# Residue replacements in an antibody Fv modelled against a Frondihabitans STAS domain protein

The target was a STAS domain-containing protein from Frondihabitans. The site lay toward the C-terminal end of the sequence shown, across a helix, neighbouring strands and the loops around them.

Target sequence: MFTITLPPLLQSPSEGRVLAEALPDEGAAHVEIDASLNALADHGFVDELLDELLARGLEVLVVDGAHPDLRGTFASAASARDFGEIWFATDSAA

Starting Fv: VH: QITLKESGPTLVKPTQTLTLTCTVSGFSLTKYNVSWIRQPPGKALEWLGVIFRKGSTTYNAAFMSRLTITKDNSKNQVVLTMNNMDPVDTATYYCARLTDNLDYAEYKYWGQGTLVTVSS VL: DIQMTQSPSSLSASVGDRVTITCKASQDIFDDLAWYQQKPGKAPKLLIYDATSRQTGVPDRFSGSGYGTDFTFTISSLQPEDIATYFCQQAYSSGATFGQGTKLEIK

Computed backbone of the complex, before any changes:
């Protein structure tokens, strides 16, 4: 399981791709997004992040601590890509 | 009509491995995720894990060291395997499905459950 | 892990009574709260989702309210067929966490 921590402010779609590119070159099948610090939902950021993760072999995405707006943005992006392997958690700090 | 039905042993000795099979009907395992949930006598339901439509799994952290969920899409079967059973694992075991995969925790469809007793 | 605390643990009421059950979450779960009915020897049945929305086919006497951490389930006029255990479930995390239940009996 590889963890990507979202910074508090995400304003650019390219930041999503950059965060995904920090994973190993072969990618990761299971990825956790620690969204506990992020208050701003940017659909473009989520789209780029998810597109890059999927291109790198994503099989399961866990989104931890997301505000409902961000959770909705992730769910919408996943639905648009027919990706039903998304899991919303609330306990990543433990 | 959507149905789920659990089958397997009702008595297991401590340290043994439990294997339960959930047989589904009325929907495809290639389209819907299936969860295992248990209820110890007189206690709250506990979510154990999910197998996603594409075959990946996620488990409750408290159980992940001894829990495996697998499936056979062509046989409409989801299989729970839990190692190193203990008397505290005595519970009714359910397989359950969400209303829709996007409703991440709203379980509309349940099996009848099977009581598993762990006793020496 | 989100803890769900229900009260009361058991309740006796008469047919026609208004019944109220409460559920408290250990952290903000917004409106992501479901209520289930479980009759003896039977699987749970989903009654309420998103704290206030009735599932299809659920009678109007069942209702839910609340937001954040404090939630209430109400049966407006208790019927004999409502004998069951009722429990809440946080639906904010996909793993779900369930309350311990309230056993409802008719006196």
């Amino acid at each position: 399981m590889f963890t990507i921590t979202l910074p508090p402010l995400l304003q650019s779609p390219s930041e999503g791709r950059v965060l995904a590119e920090a994973l190993p070159d072969e990618g990761a099948a299971h990825v956790e997004i620690d969204a506990s610090l992020n208050a701003l939902a940017d659909h473009g950021f989520v789209d780029e992040l998810l597109d890059e993760l999927l291109a790198r072999g994503l099989e399961v995405l866990v989104v931890d601590g997301a505000h409902p707006d961000l959770r909705g943005t992730f769910a919408s992006a996943a639905s648009a890509r027919d990706f039903g392997e998304i899991w919303f958690a609330t306990d990543s700090a433990a | 009509q959507i149905t789920l039905k659990e089958s397997g042993p009702t008595l297991v000795k401590p340290t043994q491995t439990l294997t339960l099979t959930c047989t589904v009907s009325g929907f495809s395992l290639t389209k819907y995720n299936v969860s295992w949930i248990r209820q110890p006598p007189g206690k709250a339901l506990e979510w154990l894990g999910v197998i996603f439509r594409k075959g990946s799994t996620t488990y409750n952290a408290a159980f992940m060291s001894r829990l495996t969920i697998t499936k056979d899409n062509s046989k409409n079967q989801v299989v729970l395997t839990m190692n190193n059973m203990d008397p505290v694992d005595t519970a009714t075991y359910y397989c359950a499905r969400l209303t829709d995969n996007l409703d991440y925790a709203e379980y509309k469809y349940w099996g009848q459950g099977t009581l598993v007793t762990v006793s020496s | 892990d989100i803890q769900m605390t229900q009260s009361p643990s058991s309740l006796s009421a008469s047919v026609g009574d208004r019944v109220t059950i409460t559920c408290k979450a250990s952290q903000d779960i917004f409106d992501d709260l479901a209520w289930y009915q479980q009759k003896p020897g039977k699987a749970p049945k989903l009654l309420i989702y998103d704290a206030t929305s009735r599932q299809t086919g659920v009678p109007d006497r069942f209702s839910g309210s609340g937001y954040g951490t404090d939630f209430t389930f109400t049966i407006s006029s208790l019927q004999p067929e409502d004998i069951a255990t009722y429990f809440c479930q946080q639906a904010y995390s996909s793993g779900a966490t369930f309350g311990q239940g309230t056993k409802l009996e008719i006196k």

All structures and effects reported here were computed from a model of the interface, not measured. Binder residues carry the prefix H: (heavy chain) or L: (light chain), and target residues carry none. Numbering is sequential along each chain and follows no antibody scheme. Each design was made from, and compared with, the best one so far, termed the baseline.

## H:p.Phe52Lys

With H:p.Phe52Lys in place, the binder was predicted to underperform the baseline. H:Phe52, in CDR-H2, had rested against Val60, Glu85 and Trp87 of the target. The lysine design could not be placed reliably, so its contacts were unknown, but a flexible, charged side chain was probably a poor substitute for a ring beside valine and tryptophan.

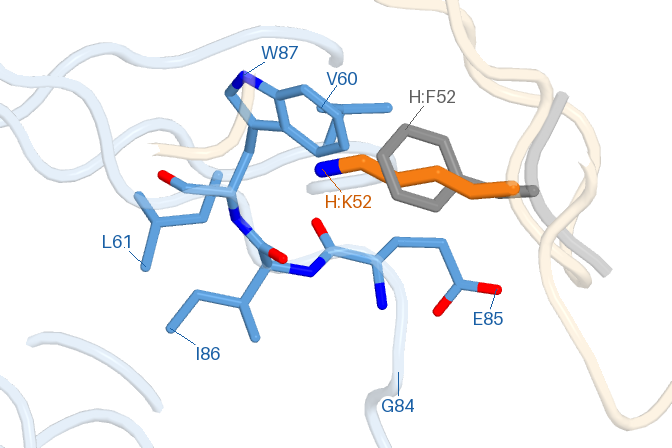
H:p.Phe52Lys laid onto the baseline pose, with the old side chain in gray, the new one in orange and target residues, including Val60, Glu85 and Trp87, in blue. Here and below, any dashes link polar atoms that lie close in one sampled model; the description keeps to bonds found in a majority of the models.

## H:p.Arg53Asp

With H:p.Arg53Asp, the modelled complex seemed more loosely bound. H:Arg53, in CDR-H2, had formed salt bridges with Asp82 and Glu85 and a hydrogen bond to the Asp82 backbone. No dependable pose emerged for the variant. Reversing the charge next to this acidic loop plausibly turned attraction into repulsion, and arginine was retained.

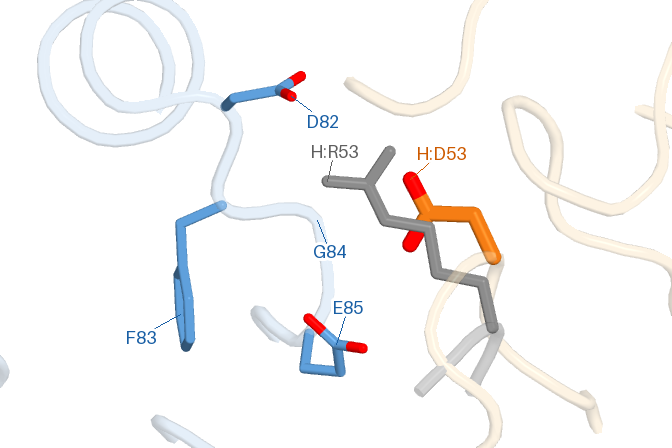
H:p.Arg53Asp beside target residues Asp82 to Glu85.

## H:p.Ser56Tyr

Against the target, H:p.Ser56Tyr made for a worse predicted binder. H:Ser56, in CDR-H2, had only grazed Glu59 and Val60. The position may have lacked room for a large ring, although the variant's binding geometry was too uncertain to show a clash.

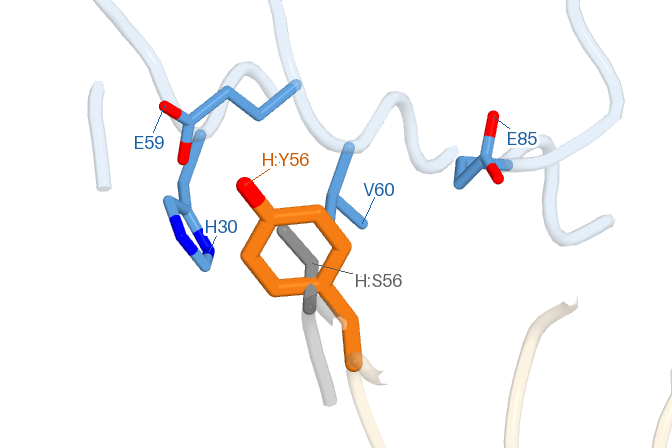
H:p.Ser56Tyr with target His30, Glu59, Val60 and Glu85.

## L:p.Ser93Tyr

In the L:p.Ser93Tyr design, the computed interaction with the target was weakened. L:Ser93, in CDR-L3, had sat against Ala89 and Thr90, just beside the backbone pairing of L:Ser94 with Phe88. Tyrosine was perhaps too bulky where the chains ran so close, but there was no trustworthy pose in which to check this.

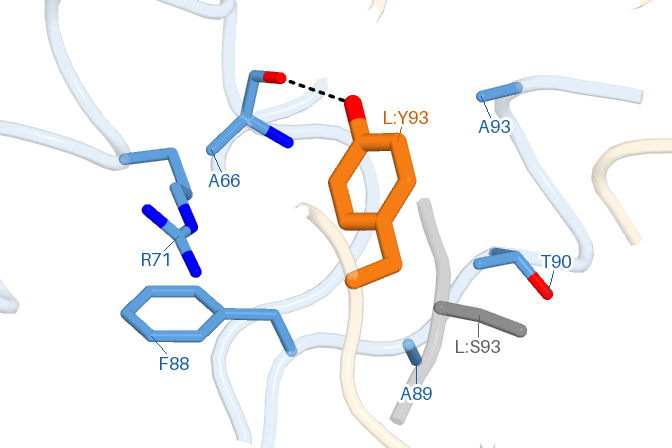
L:p.Ser93Tyr near target Phe88, Ala89 and Thr90.

## H:p.Arg53His

With H:p.Arg53His installed, the Fv was expected to be an inferior binder, and its placement on the target was unresolved. Histidine is shorter than arginine and mostly uncharged at neutral pH, so it was unlikely to sustain the salt bridges to Asp82 and Glu85. Together with the aspartate result, this suggested a need for positive charge, reach or both.

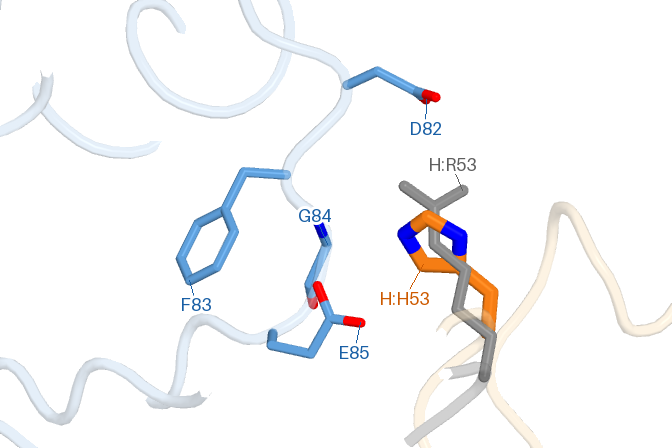
H:p.Arg53His beside target Asp82, Phe83, Gly84 and Glu85.

## L:p.Asp32Ser

With L:p.Asp32Ser in place, the binder was predicted to roughly match the baseline. L:Asp32, in CDR-L1, had formed a salt bridge with Arg71 on the target helix, which serine scarcely reached. H:Tyr104 also lost its contact with Ala75. The salt bridge apparently contributed little net benefit, as is common when water competes for both charges. The starting Fv remained the baseline.

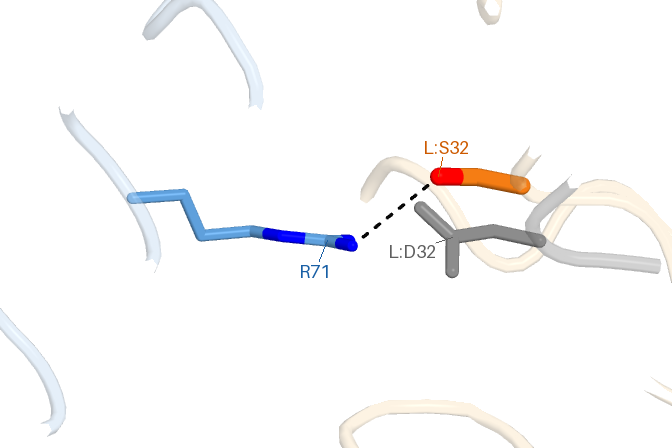
L:p.Asp32Ser with target Arg71.

## L:p.Asp32Tyr

With L:p.Asp32Tyr, the modelled complex seemed far more tightly bound, and this design became the baseline. In place of the salt bridge, the tyrosine lay against Pro68 and Arg71. An aromatic ring offers a broad face to both a proline ring and a long arginine side chain. Since serine had removed the charge without benefit, the added packing was the likelier source of the gain.

Contacts also shifted elsewhere. H:Leu102 gained Ala78, Gly84 and Ile86, whereas H:Tyr104 no longer packed against Ala75 and Phe88, nor L:Ser93 against Ala89.

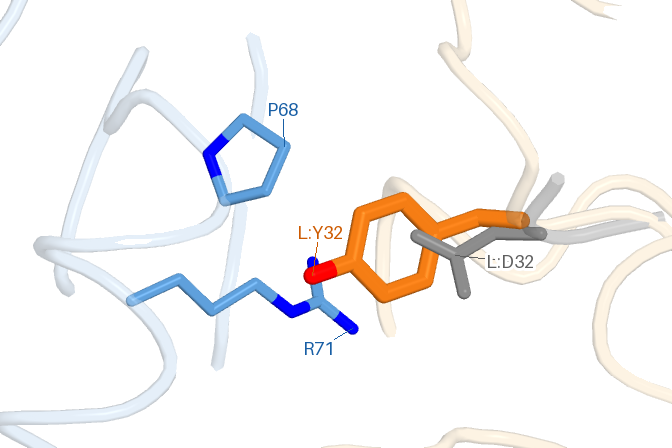
L:p.Asp32Tyr with target Pro68 and Arg71.

## L:p.Ser93Asp

Against the target, L:p.Ser93Asp made for a better predicted binder and was carried forward. In the baseline, L:Ser93 had merely brushed Phe88, Ala89 and Thr90. Aspartate settled against Thr90 and hydrogen-bonded to both its side chain and its backbone. A short acceptor apparently suited this spot better than tyrosine had, despite the like charge of nearby Asp91.

Among other shifts, H:Ser56 gained a hydrogen bond to Glu59, H:Leu102 exchanged Ala78 and Ser79 for Ala75, and the H:Asp103 backbone lost a hydrogen bond to Arg71.

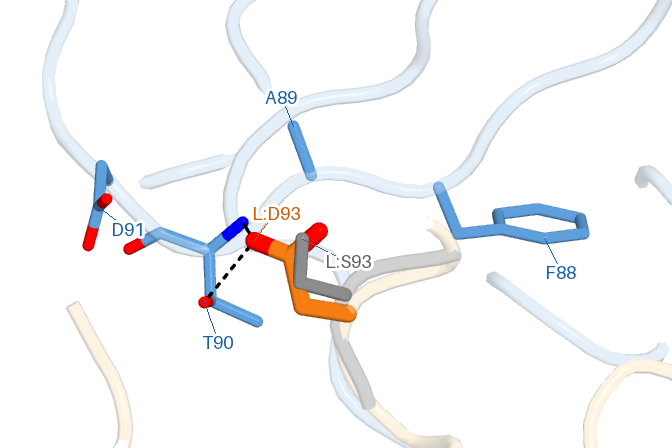
L:p.Ser93Asp alongside target residues Phe88 to Asp91.

## H:p.Leu102Ser

In the H:p.Leu102Ser design, the predicted interaction was weakened. H:Leu102, in CDR-H3, had covered Ala75, Gly84 and Ile86, spanning helix and strand, whereas serine made no persistent contact. H:Tyr104 also lost contacts with Ile86 and Trp87, and L:Asp1 a backbone hydrogen bond to Asp91. A small polar group presumably could not fill this nonpolar patch, and leucine was kept.

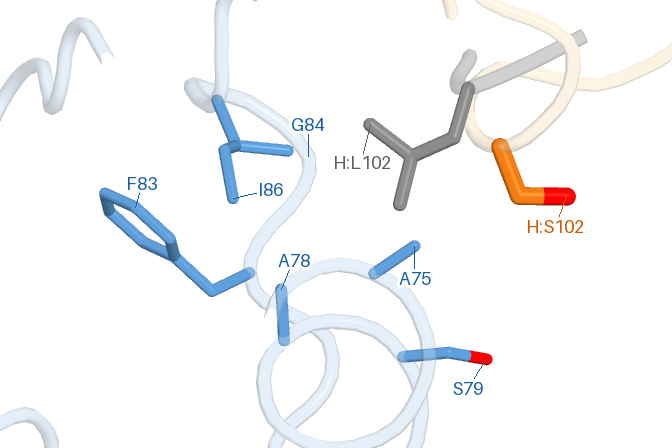
H:p.Leu102Ser among target residues including Ala75, Gly84 and Ile86.

## H:p.Val50Asn + H:p.Ser56Ala

With H:p.Val50Asn + H:p.Ser56Ala installed, the Fv was expected to be a superior binder, and both CDR-H2 replacements entered the baseline. H:Asn50 lay against Trp87 as valine had, while H:Ala56 gave up the hydrogen bond to Glu59 and only skimmed Val60.

H:Phe52 and H:Arg53 gained contact with Gly84, and H:Leu102 regained Ala78. However, H:Arg53 lost a salt bridge with Glu85, its packing against Asp82 and its hydrogen bond to that residue's backbone. These mixed changes did not clearly explain the gain, and neither replacement could be credited alone.

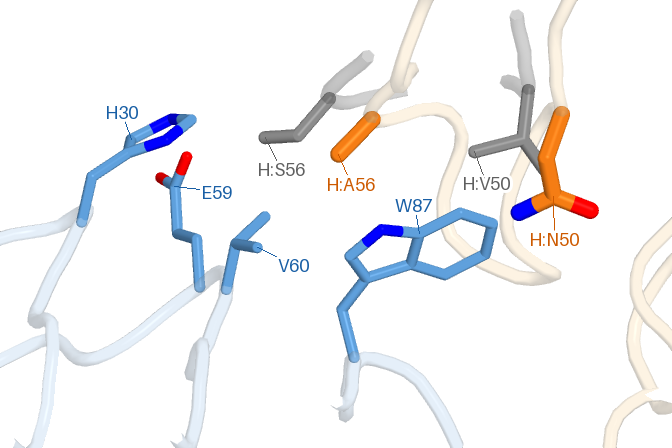
H:p.Val50Asn + H:p.Ser56Ala with target His30, Glu59, Val60 and Trp87.

## H:p.Asn33Leu + H:p.Asn50Val

With H:p.Asn33Leu + H:p.Asn50Val in place, the binder was predicted to fall short of the baseline. H:Asn33, in CDR-H1, had hydrogen-bonded to the Gly84 backbone. Leucine, whose side chain cannot do so, made only glancing contact with Gly84 and Trp87. The restored H:Val50 still met Trp87, now joined by H:Leu98, while H:Phe52 lost Gly84. The missing hydrogen bond was a plausible cause, but its effect could not be separated from the reversion. Both asparagines were kept.

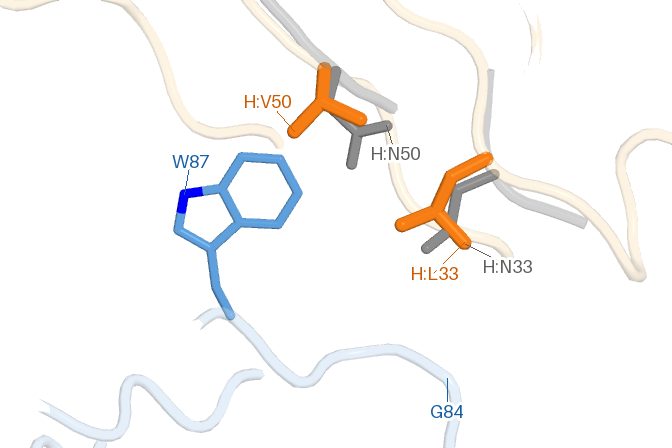
H:p.Asn33Leu + H:p.Asn50Val with target Gly84 and Trp87.

## H:p.Phe52His + L:p.Tyr32Trp

With H:p.Phe52His + L:p.Tyr32Trp, the modelled complex seemed far more loosely bound. H:Phe52 had contacted Gly84, Glu85 and Trp87, and L:Tyr32 had contacted Pro68 and Arg71, so two separate patches were altered at once. No reliable arrangement was obtained. The smaller, more polar histidine, the bulkier tryptophan or both could have been responsible, and neither was adopted.

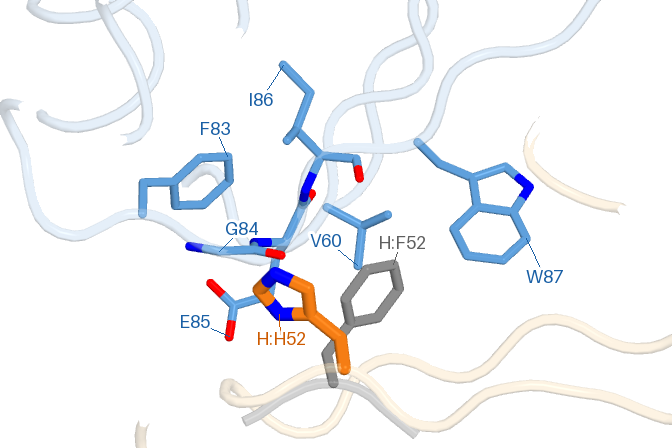
H:p.Phe52His laid onto the baseline pose, near target Val60, Gly84, Glu85 and Trp87.

## L:p.Phe30Tyr

Against the target, L:p.Phe30Tyr left predicted binding essentially unchanged. At this CDR-L1 position, both rings leaned on His67 and Pro68, and the added hydroxyl found no hydrogen-bond partner on the target. H:Phe52 lost its Gly84 contact without evident cost. The baseline kept phenylalanine.

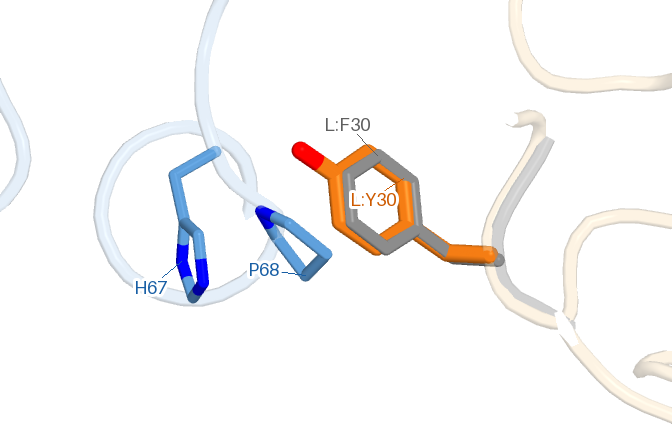
L:p.Phe30Tyr with target His67 and Pro68.

## L:p.Phe30Val

In the L:p.Phe30Val design, the computed interaction was weakened. Valine preserved the contact with Pro68 but no longer reached His67. Given that tyrosine had been tolerated, the position seemed to need a side chain large enough to span both residues, and hydrophobicity alone did not appear sufficient.

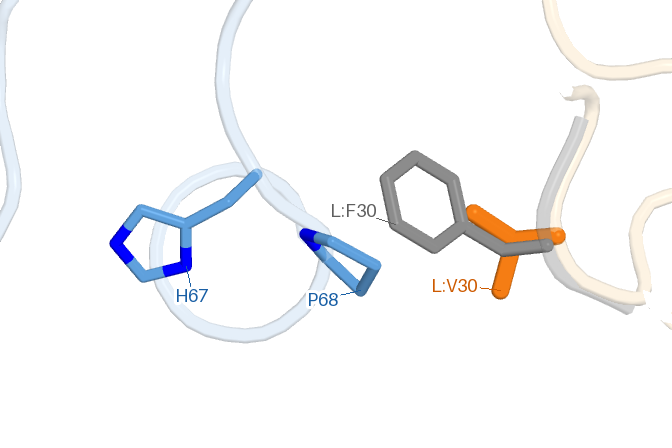
L:p.Phe30Val with target His67 and Pro68.

## H:p.Phe52Thr + H:p.Tyr104Arg

With H:p.Phe52Thr + H:p.Tyr104Arg installed, the Fv was expected to be an inferior binder. H:Thr52 stayed against Glu85 and added a hydrogen bond to it, but lacked the ring's contacts with Gly84 and Trp87. In CDR-H3, H:Tyr104 had lightly touched Arg71, whereas H:Arg104 found no stable partner.

Also lost were the contacts of H:Asp103 with Ala75 and L:Asp93 with Ala89, and a backbone hydrogen bond from L:Ala91 to Arg71. Reduced packing against Trp87 or a new positive charge near Arg71 might have been to blame, but neither was tested alone.

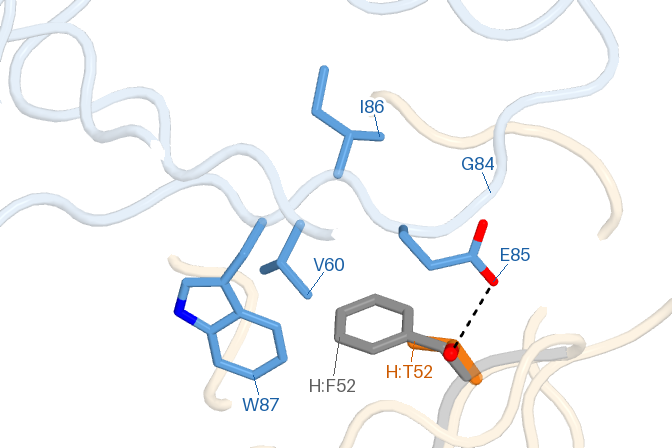
H:p.Phe52Thr near target Gly84, Glu85 and Trp87.

## L:p.Tyr92Phe

With L:p.Tyr92Phe in place, the binder was predicted to perform about as well as the baseline. Removing the hydroxyl from this CDR-L3 residue eliminated a hydrogen bond to the Ala66 backbone, and H:Phe52 again lost Gly84. The ring still rested on Arg71 and Thr90, and the backbone hydrogen bond to Arg71 persisted. The hydroxyl therefore appeared dispensable, although the replacement was not carried forward.

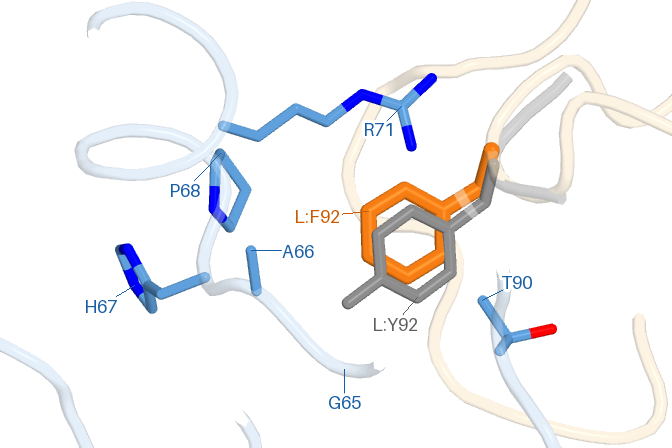
L:p.Tyr92Phe among target residues including Ala66, Arg71 and Thr90.

## Final design and predicted preferences

The best design carried H:p.Val50Asn + H:p.Ser56Ala + L:p.Asp32Tyr + L:p.Ser93Asp. It was predicted to bind far better than the starting Fv, and its interface was modelled with confidence.

Final Fv: VH: QITLKESGPTLVKPTQTLTLTCTVSGFSLTKYNVSWIRQPPGKALEWLGNIFRKGATTYNAAFMSRLTITKDNSKNQVVLTMNNMDPVDTATYYCARLTDNLDYAEYKYWGQGTLVTVSS VL: DIQMTQSPSSLSASVGDRVTITCKASQDIFDYLAWYQQKPGKAPKLLIYDATSRQTGVPDRFSGSGYGTDFTFTISSLQPEDIATYFCQQAYDSGATFGQGTKLEIK

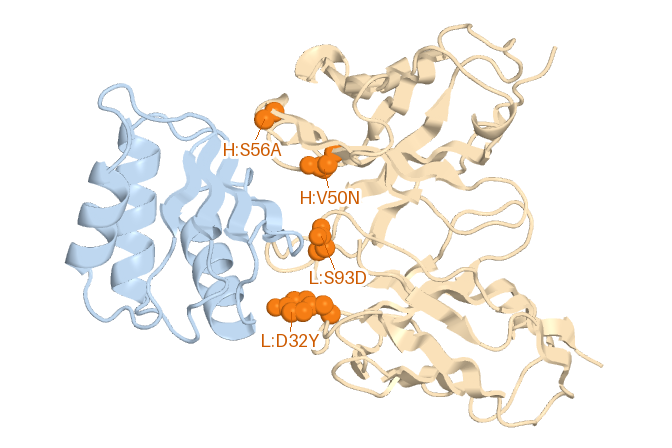
The whole final complex, with the target in pale blue, the binder in pale orange and side chains that differ from the start as orange spheres.

Around His67, Pro68 and Arg71, the predictions favored aromatic packing: tyrosine at L:32, and either phenylalanine or tyrosine at L:30 and L:92. Beside Thr90 they favored a compact hydrogen-bond acceptor, aspartate at L:93, next to the backbone pairing of L:Ser94 with Phe88.

On the heavy chain, they favored phenylalanine at H:52 against Trp87, a long cationic side chain at H:53 facing Asp82, and a nonpolar one at H:102 between helix and strand. Asparagines at H:33 and H:50 and alanine at H:56 were also preferred, though only on the evidence of paired replacements.

The predictions argued against aspartate or histidine at H:53, bulky tyrosine at H:56 or L:93, smaller side chains at L:30 or H:102, and loss of the phenyl ring at H:52.